A protein surface that mixes charged and nonpolar groups poses a double problem: a binder must cover the greasy patches while compensating every polar group it shields from water. The site considered here, on a winged helix-turn-helix domain-containing protein from Halobacteria, places several carboxylates alongside arginine, threonine and tryptophan.

Target sequence: MKQRHSASWMEQLDDRILEHLDEEPWSSVSVMASRSCFRASKARIRERCQMLARAGLIAPVHHDMYEITTWGIRYLEGEIDADHQPRPVA

Starting antibody Fv: VH: EVQLVESGGGLVQPGRSLRLSCTASGFTFQDHEMDWVRQAPGKGLEWVAEIIRRGNNIHTEYAESVKGRFTISRDDSKSIVYLQMNSLRTEDTALYYCTRIYRQAIGNGLVDLDYVWGKGTTVTVSS VL: DIQMTQSPSSVSASVGDRVTITCRASQSVKRLLNWYQQKPGKAPKLLIYKASRLASGVPSRFSGSGSGTDFTLTISSLQPEDFASYFCQQDFKLKYTFGGGTKVEME

This is the structural model for those sequences.
Amino acid sequence: MKQRHSASWMEQLDDRILEHLDEEPWSSVSVMASRSCFRASKARIRERCQMLARAGLIAPVHHDMYEITTWGIRYLEGEIDADHQPRPVA
Amino acid sequence: EVQLVESGGGLVQPGRSLRLSCTASGFTFQDHEMDWVRQAPGKGLEWVAEIIRRGNNIHTEYAESVKGRFTISRDDSKSIVYLQMNSLRTEDTALYYCTRIYRQAIGNGLVDLDYVWGKGTTVTVSS
Amino acid sequence: DIQMTQSPSSVSASVGDRVTITCRASQSVKRLLNWYQQKPGKAPKLLIYKASRLASGVPSRFSGSGSGTDFTLTISSLQPEDFASYFCQQDFKLKYTFGGGTKVEME
Repeated sequence: MKQRHSASWMEQLDDRILEHLDEEPWSSVSVMASRSCFRASKARIRERCQMLARAGLIAPVHHDMYEITTWGIRYLEGEIDADHQPRPVA
Repeated sequence: EVQLVESGGGLVQPGRSLRLSCTASGFTFQDHEMDWVRQAPGKGLEWVAEIIRRGNNIHTEYAESVKGRFTISRDDSKSIVYLQMNSLRTEDTALYYCTRIYRQAIGNGLVDLDYVWGKGTTVTVSS
Repeated sequence: DIQMTQSPSSVSASVGDRVTITCRASQSVKRLLNWYQQKPGKAPKLLIYKASRLASGVPSRFSGSGSGTDFTLTISSLQPEDFASYFCQQDFKLKYTFGGGTKVEME
């Protein structure tokens, strides 16, 4: 099992979001916020989803719903370095 | 619209060199991978090399069959990707495609972006 | 490298037939498996990505299934324009690889 190579802008919540979207084909910020395992507010999860989307690890599908991208799956499996993705911050 | 045009193919003898060019147009951003894929006559597709630009980082990879002989490079100011092919062998004979693979089902603002392939350039290595 | 084994190598079929093509990876590629259609003299065209998602503009008679190592492309009712070669491609590793192809021919 390869270790993940996170980027400096990433937080632990980001991995939880990516793992959730890897298991659930589509999921929304509202669904994630309703789950106690995330332990994060709706606003916080929305912020992280926007960051992850700018980095190309997830993609918006419809309204506040997202799916994991090929690059997101590769990140979870340790096949890429997230620092090599587009930077989501200025 | 994104458009890829390959050039530089031809007939050469084994052991010689060729440089293929792939001119890209319609690009609105630079953070995409570019690949060379070849197809021998009557055969399947074989990935050859890739060059990926992510921000300031450049990453290249090669198929084992060409490693050490082929070099992929990129001139972003001209939107050109090159494949320098040295020590050519008869088994390198193929139609060489330049391709950009972009895998967003519903991407930037709900625009569905697809894979882009050029028409290819033919390389024949024959004595 | 991940080897992709595709079967059958060719299929003789008639318009209206159901055609099934399989692809096996030498190690898990999760859902990162694409299917392409290629007609003679043309560049490959993406049909299916992430094992089961239809690419834009692809008719619903095409479907994909599978995950891990075993994948299937199905054409539910073959049309005249579907006589072509089909290739699977793993997209899990950056060094992606293709299956050997399946030629679908008119009987």

Numbering runs sequentially along each chain and follows no antibody scheme. None of these binders has been made or assayed, so all structures and binding effects are predictions.

At the start, the light chain supplies most of the interface, including salt bridges to target D22, E67, R74, E77 and E79. The heavy chain rests against target T70, W71 and H84. Each round modifies the incumbent, the best design so far, and its substitutions are kept only if they improve on it.

## Round 1: heavy-chain G55A

Heavy-chain G55A is predicted to be neutral. Neither glycine nor alanine at this CDR-H2 position holds a steady contact with the target, so the added methyl group appears to have nothing to engage.

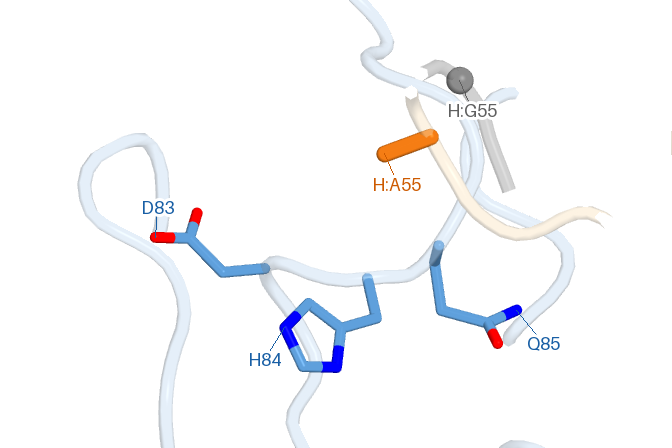
Heavy-chain G55A is shown with the old side chain in gray, the new one in orange, and target D83, H84 and Q85 in blue. In every panel, a dashed line is a polar contact in that particular model; the text goes by what most predictions agree on, which may be fewer bonds.

## Round 2: light-chain K93D

Light-chain K93D leaves predicted binding about the same. The CDR-L3 lysine forms a salt bridge with target E79 but sits near the positive target K2. Aspartate only grazes target R74 and E79, while light-chain Y96 gains a hydrogen bond to target R74. The lost attraction may be offset by this bond and by relief of the repulsion.

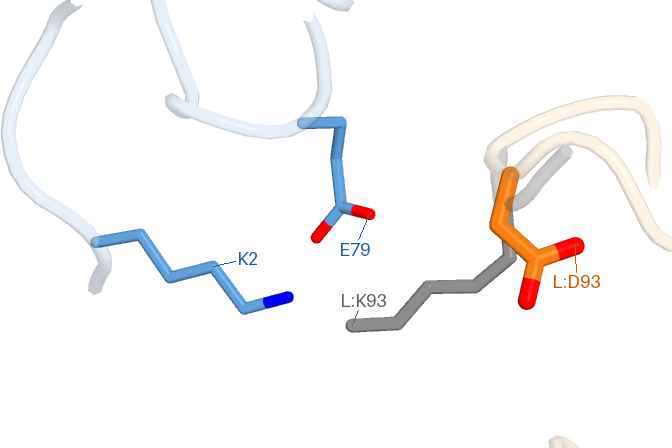
Light-chain K93D is shown with target K2 and E79.

## Round 3: light-chain D91S and K93E

Light-chain D91S with K93E gives a poorer predicted binder. These CDR-L3 substitutions remove the side chains that form salt bridges with target R74 and E79, respectively. Losing both may be too much for this interface, but the variant cannot be placed reliably, and neither substitution can be blamed alone.

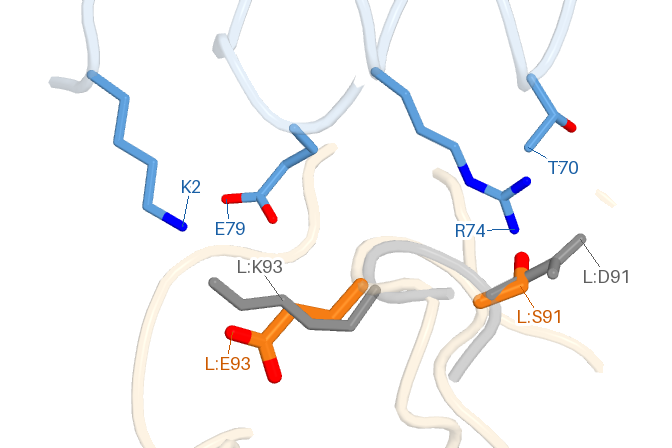
Light-chain D91S and K93E appear with target K2, T70, R74 and E79.

## Round 4: heavy-chain N57S, light-chain K30E

Combining heavy-chain N57S and light-chain K30E is predicted to be deleterious. In the incumbent, the CDR-H2 asparagine lies against target H84, and the CDR-L1 lysine pairs with target D22 and E77. A glutamate facing two carboxylates would plausibly be repelled, although the variant's binding geometry is uncertain and the serine may also matter.

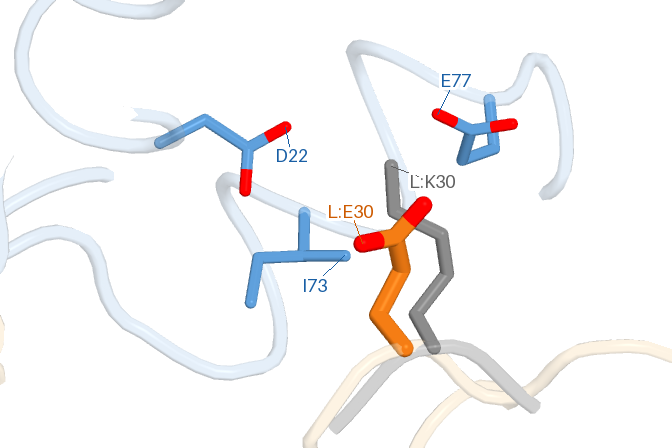
Light-chain K30E is overlaid on the earlier design's pose, beside target D22, I73 and E77.

## Round 5: heavy-chain I106L, light-chain D91V

With heavy-chain I106L and light-chain D91V, the design is a poorer predicted binder. The CDR-H3 isoleucine has no persistent target contact, whereas the aspartate holds target R74 through a salt bridge and a backbone hydrogen bond. Valine cannot supply the charge, but without a dependable model of the variant, the cause remains unresolved.

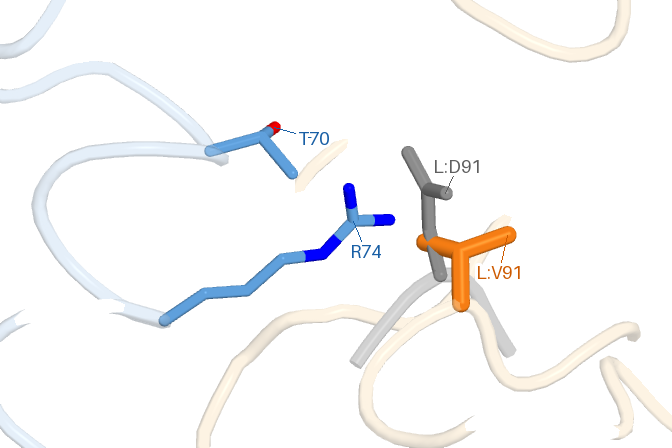
Light-chain D91V is shown with target T70 and R74.

## Round 6: heavy-chain G109F, light-chain F92L

Heavy-chain G109F with light-chain F92L gives a far better predicted binder, which replaces the starting design as incumbent. Where glycine makes no steady contact, the new CDR-H3 phenylalanine lies against target A53, R54 and P60. A methyl group, an arginine's aliphatic stem and a proline ring are plausible partners for an aromatic side chain. In CDR-L3, leucine keeps the contacts with target E77 and E79 but loses a backbone hydrogen bond to target R74.

The antibody also shifts. Heavy-chain R103, L110 and D112 gain packing against target W71, P86 and T69, respectively, while heavy-chain R54 leaves target W71 and light-chain R53 leaves target W26. Broader CDR-H3 engagement probably explains the gain, though the credit belongs to the pair.

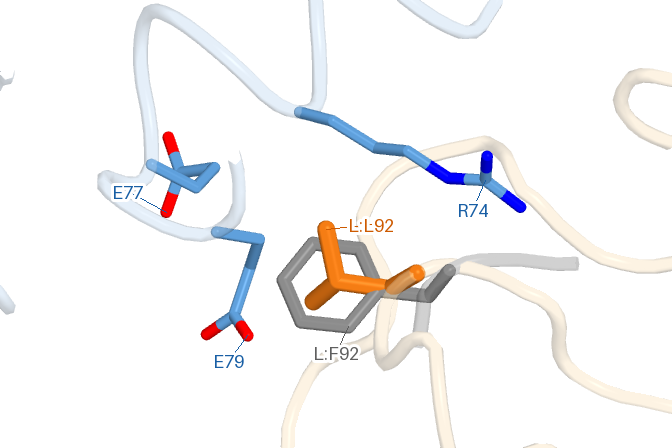
Light-chain F92L is shown with target R74, E77 and E79.

## Round 7: heavy-chain N108E, light-chain L92I

Heavy-chain N108E plus light-chain L92I is predicted to be deleterious. Glutamate turns a glancing contact with target R54 into packing and a salt bridge, while isoleucine keeps target E77 but loses E79. Light-chain R53 regains target W26, yet heavy-chain L113 loses target T70 and light-chain K30 loses target I73. The lost packing may outweigh the new ion pair.

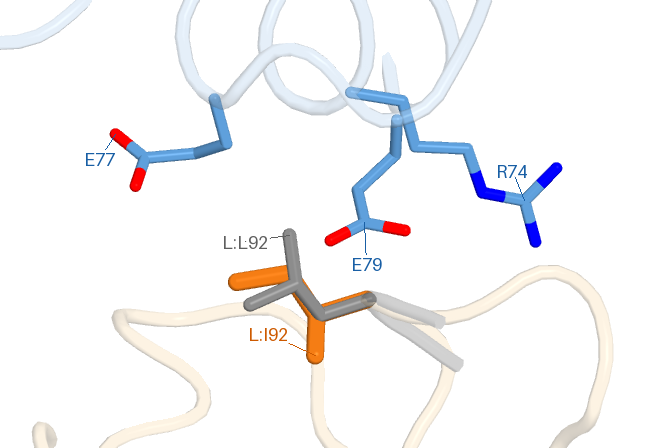
Light-chain L92I appears beside target R74, E77 and E79.

## Round 8: heavy-chain F109Q, light-chain K93R

Heavy-chain F109Q and light-chain K93R together make a poorer predicted binder. Arginine reproduces the lysine's contacts, but glutamine gives up target A53 and R54 and only brushes P60. Heavy-chain D112 also loses contact with target T69 and the T70 backbone, although light-chain L92 gains a backbone hydrogen bond to target R74. The pattern suggests that the ring helps seat CDR-H3, an inference this pair cannot confirm.

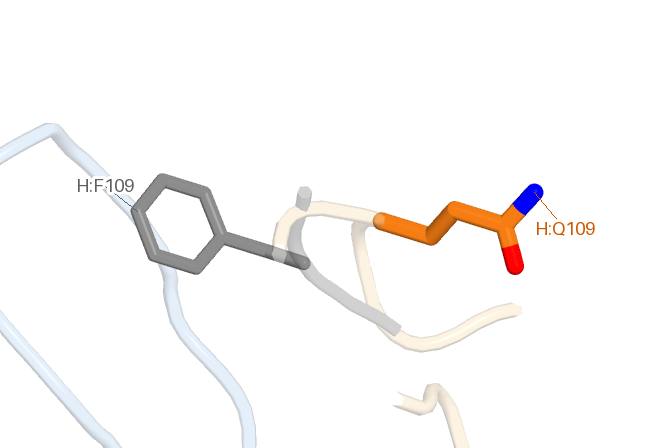
Heavy-chain F109Q is shown with the old binder overlaid on the new pose and no target residue near enough to draw.

## Round 9: light-chain K30N and R53K

Light-chain K30N with R53K is predicted to be neutral. Asparagine replaces the salt bridges to target D22 and E77 with hydrogen bonds and still touches I73. The new CDR-L2 lysine keeps the salt bridge to target E67, while light-chain K50 loses its own. In this combination, an uncharged donor seems adequate between the two acids.

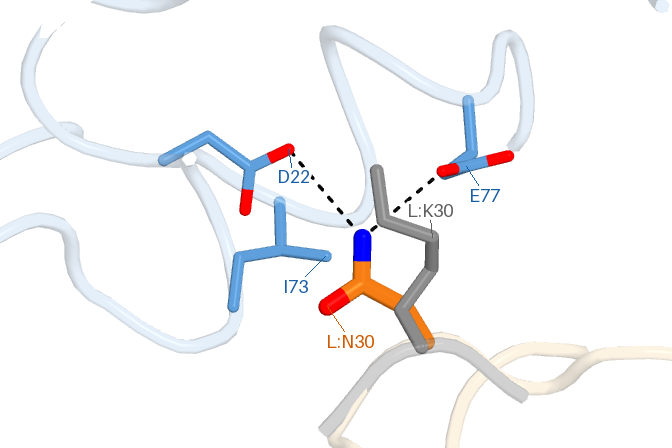
Light-chain K30N is shown with target D22, I73 and E77.

## Round 10: heavy-chain L110F

Heavy-chain L110F gives neither a better nor a poorer predicted binder. Both side chains lie against target G56 and P86. The site seems to accommodate the larger ring without offering it another partner, and leucine stays.

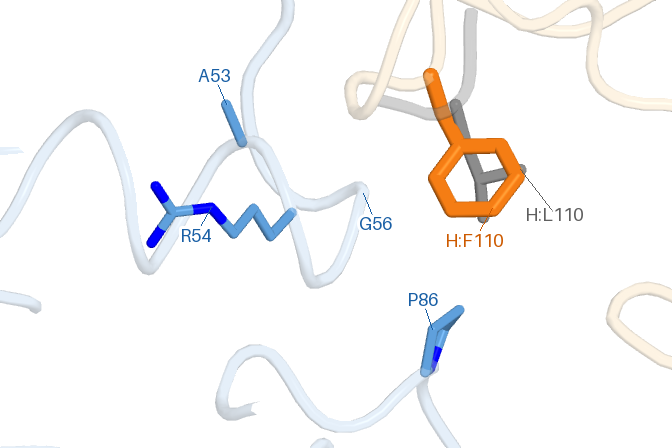
Heavy-chain L110F appears with target A53, R54, G56 and P86.

## Round 11: light-chain D91V

Light-chain D91V alone is predicted to be beneficial and is carried forward. Valine gives up the salt bridge to target R74 but preserves the backbone hydrogen bond. That arginine acquires a salt bridge with heavy-chain E33, a hydrogen bond with light-chain Y96 and packing from light-chain L92, which together may serve it better.

The same substitution belongs to a poorer predicted binder in round 5. Both the parent design and the accompanying substitution differ there, so a result in one context need not transfer to another.

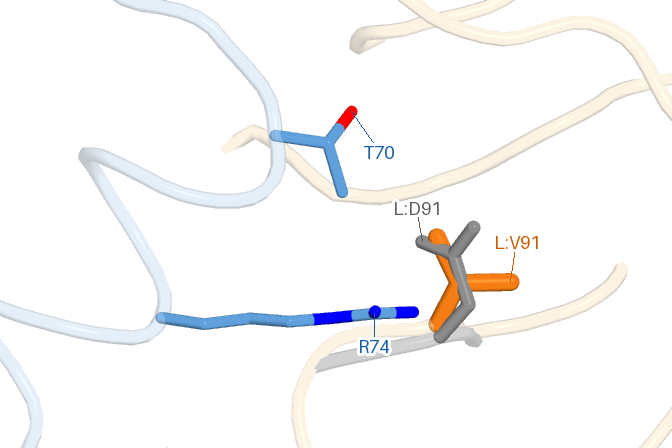
Light-chain D91V appears beside target T70 and R74.

## Round 12: light-chain K93S

Light-chain K93S yields a poorer predicted binder. The lysine now simply lies against target E79, and serine scarcely reaches E79 or R74. Light-chain L92 and L94 gain contacts, but heavy-chain I101 loses target W71, heavy-chain L110 loses target G56, and light-chain Y96 loses its hydrogen bond to target R74. Since a short aspartate is tolerated in round 2, the cost may lie in these rearrangements of the newer interface.

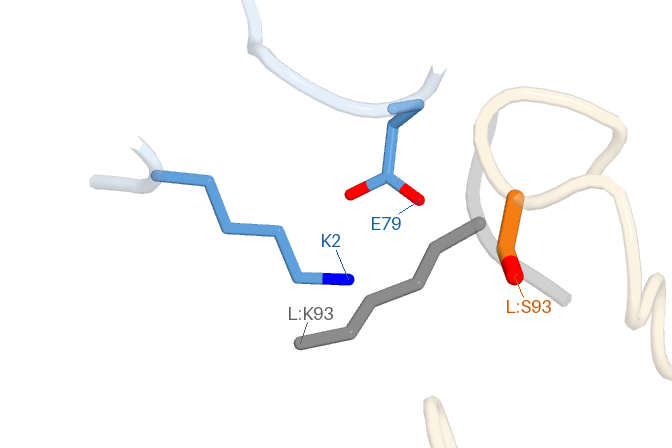
Light-chain K93S is shown with target K2 and E79.

## Round 13: heavy-chain N56R and D112V

Heavy-chain N56R with D112V is predicted to be strongly deleterious. The CDR-H2 asparagine has no steady target partner, but the CDR-H3 aspartate touches target T69 and hydrogen-bonds to both the backbone and side chain of T70. Valine's side chain can make neither bond. That is a plausible cause, though the variant has no reliable placement and the arginine may contribute.

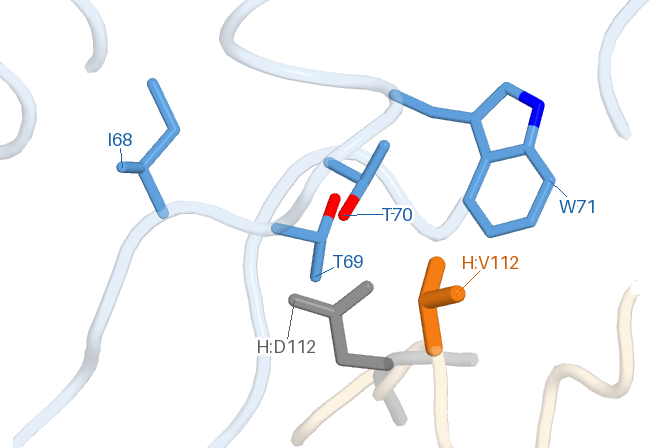
Heavy-chain D112V is overlaid on the earlier design's pose, with target I68, T69, T70 and W71.

## Round 14: heavy-chain D112V and L113T

Heavy-chain D112V and L113T produce a far poorer predicted binder. Besides removing the aspartate, this pair shortens the leucine that covers target T70 and W71 and makes it polar. The variant's placement is again uncertain. Two large losses sharing D112V implicate the aspartate, although it is never replaced alone.

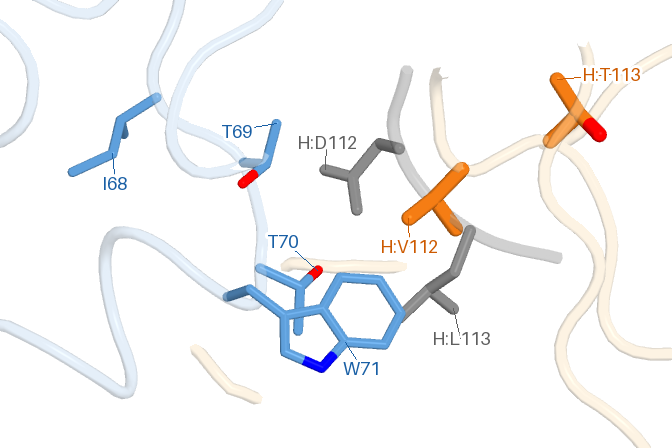
Heavy-chain D112V and L113T are overlaid on the earlier design's pose, near target I68, T69, T70 and W71.

## Round 15: heavy-chain R54G

Heavy-chain R54G is predicted to be deleterious. This CDR-H2 arginine lies along target H84 and Q85 and hydrogen-bonds to the H84 backbone, whereas glycine hardly reaches H84. Heavy-chain H32 picks up target P86, but light-chain Y96 loses its hydrogen bond to target R74. A long hydrogen-bond donor appears to suit this stretch of the target.

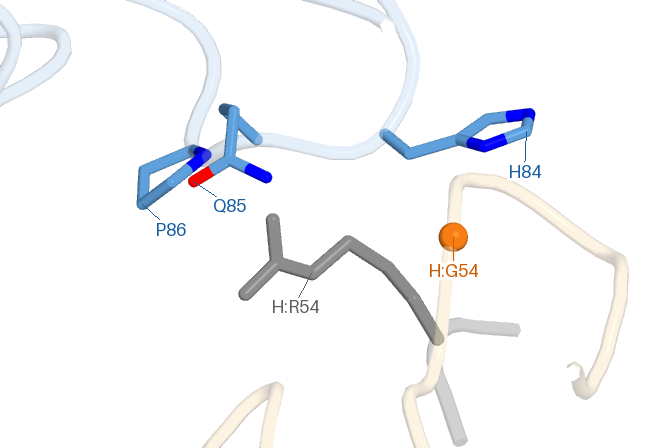
Heavy-chain R54G is shown with target H84, Q85 and P86.

## Round 16: heavy-chain R103E and L110R

With heavy-chain R103E and L110R, the design is a far poorer predicted binder. The original arginine rests on target W71 and hydrogen-bonds to Q85; glutamate instead touches T69 and hydrogen-bonds to T70. The leucine covers target G56 and P86 and pairs backbone to backbone with A53; its replacement merely skims P60 and V61.

The antibody shifts, bringing heavy-chain E33 onto target W71 but costing heavy-chain R54, I101 and F109 contacts with target H84, W71 and A53, respectively. The new hydrogen bonds apparently cannot repay such widespread disruption.

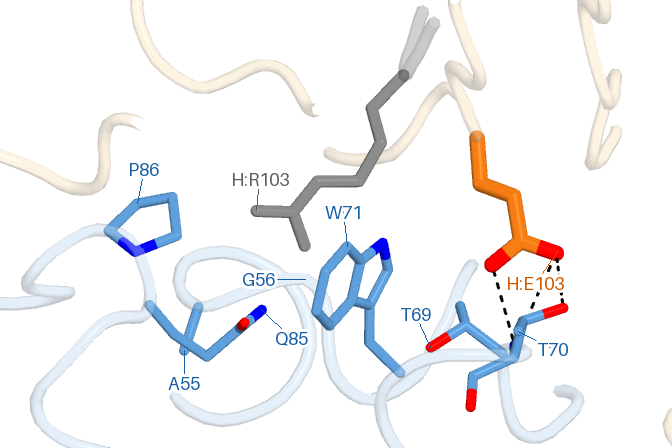
Heavy-chain R103E appears among target residues including T69, T70, W71 and Q85.

## Round 17: heavy-chain L113V, light-chain Y96M

Heavy-chain L113V plus light-chain Y96M is predicted to be deleterious. The shorter valine loses the leucine's contacts with target T70 and W71. Methionine, lacking tyrosine's ring and hydroxyl, neither covers nor hydrogen-bonds to target R74, and light-chain L92 loses that arginine too. Either substitution could account for the result.

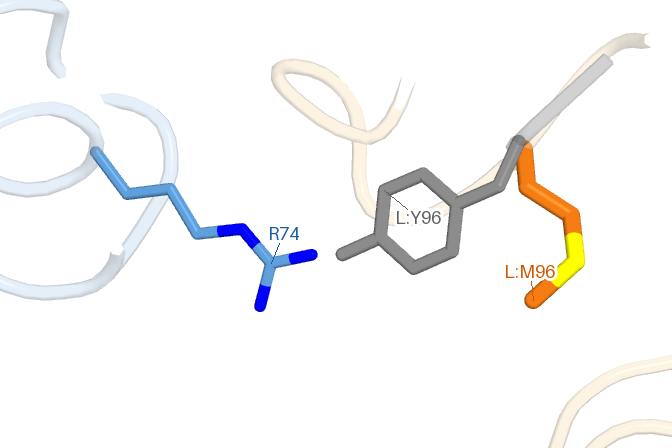
Light-chain Y96M is shown with target R74.

## Round 18: heavy-chain R103G, light-chain V91T

Heavy-chain R103G with light-chain V91T makes a far poorer predicted binder. Glycine abandons target W71 and Q85, while threonine retains the backbone hydrogen bond to target R74. That arginine gains packing from light-chain L94 but loses its salt bridge with heavy-chain E33. Heavy-chain I101 and F109 lose the same contacts as in round 16, suggesting that heavy-chain R103 helps position CDR-H3, though neither round isolates it.

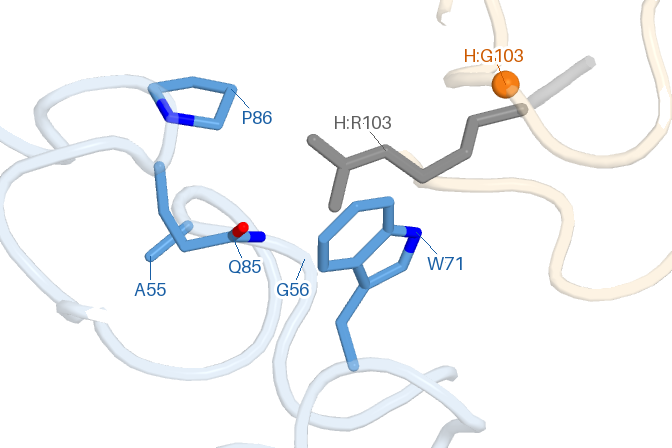
Heavy-chain R103G appears with target A55, G56, W71, Q85 and P86.

## What the predictions favor

The best design is the incumbent from round 11, carrying heavy-chain G109F and light-chain D91V and F92L. It is a far better predicted binder than the start, and its interface is modelled with confidence.

Final sequence: VH: EVQLVESGGGLVQPGRSLRLSCTASGFTFQDHEMDWVRQAPGKGLEWVAEIIRRGNNIHTEYAESVKGRFTISRDDSKSIVYLQMNSLRTEDTALYYCTRIYRQAIGNFLVDLDYVWGKGTTVTVSS VL: DIQMTQSPSSVSASVGDRVTITCRASQSVKRLLNWYQQKPGKAPKLLIYKASRLASGVPSRFSGSGSGTDFTLTISSLQPEDFASYFCQQVLKLKYTFGGGTKVEME

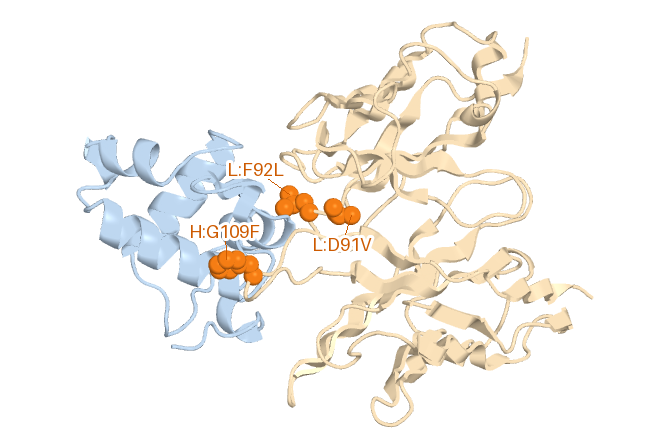
The whole final complex is shown with the target in pale blue, the binder in pale orange and the side chains that differ from the start as orange spheres.

The predictions favor a broadly engaged CDR-H3. On the heavy chain, that means an aromatic ring at 109 against target A53, R54 and P60, leucine or phenylalanine at 110 against target G56 and P86, and a leucine-sized group at 113 against target T70 and W71. Heavy-chain D112 supplies acceptors for target T70, while heavy-chain R54 and R103 supply long donors for target H84 and Q85. Much of this evidence comes from paired substitutions.

On the light chain, the models favor positive or neutral donors facing target D22, E67 and E77, and retaining K93 against target E79. Target R74 fares best with light-chain V91, L92 and Y96 around it and heavy-chain E33 as its countercharge.

The predictions argue against placing an acid at light-chain 30, stripping the polar group from heavy-chain 112, shortening either heavy-chain arginine, or adding ion pairs at the expense of existing packing.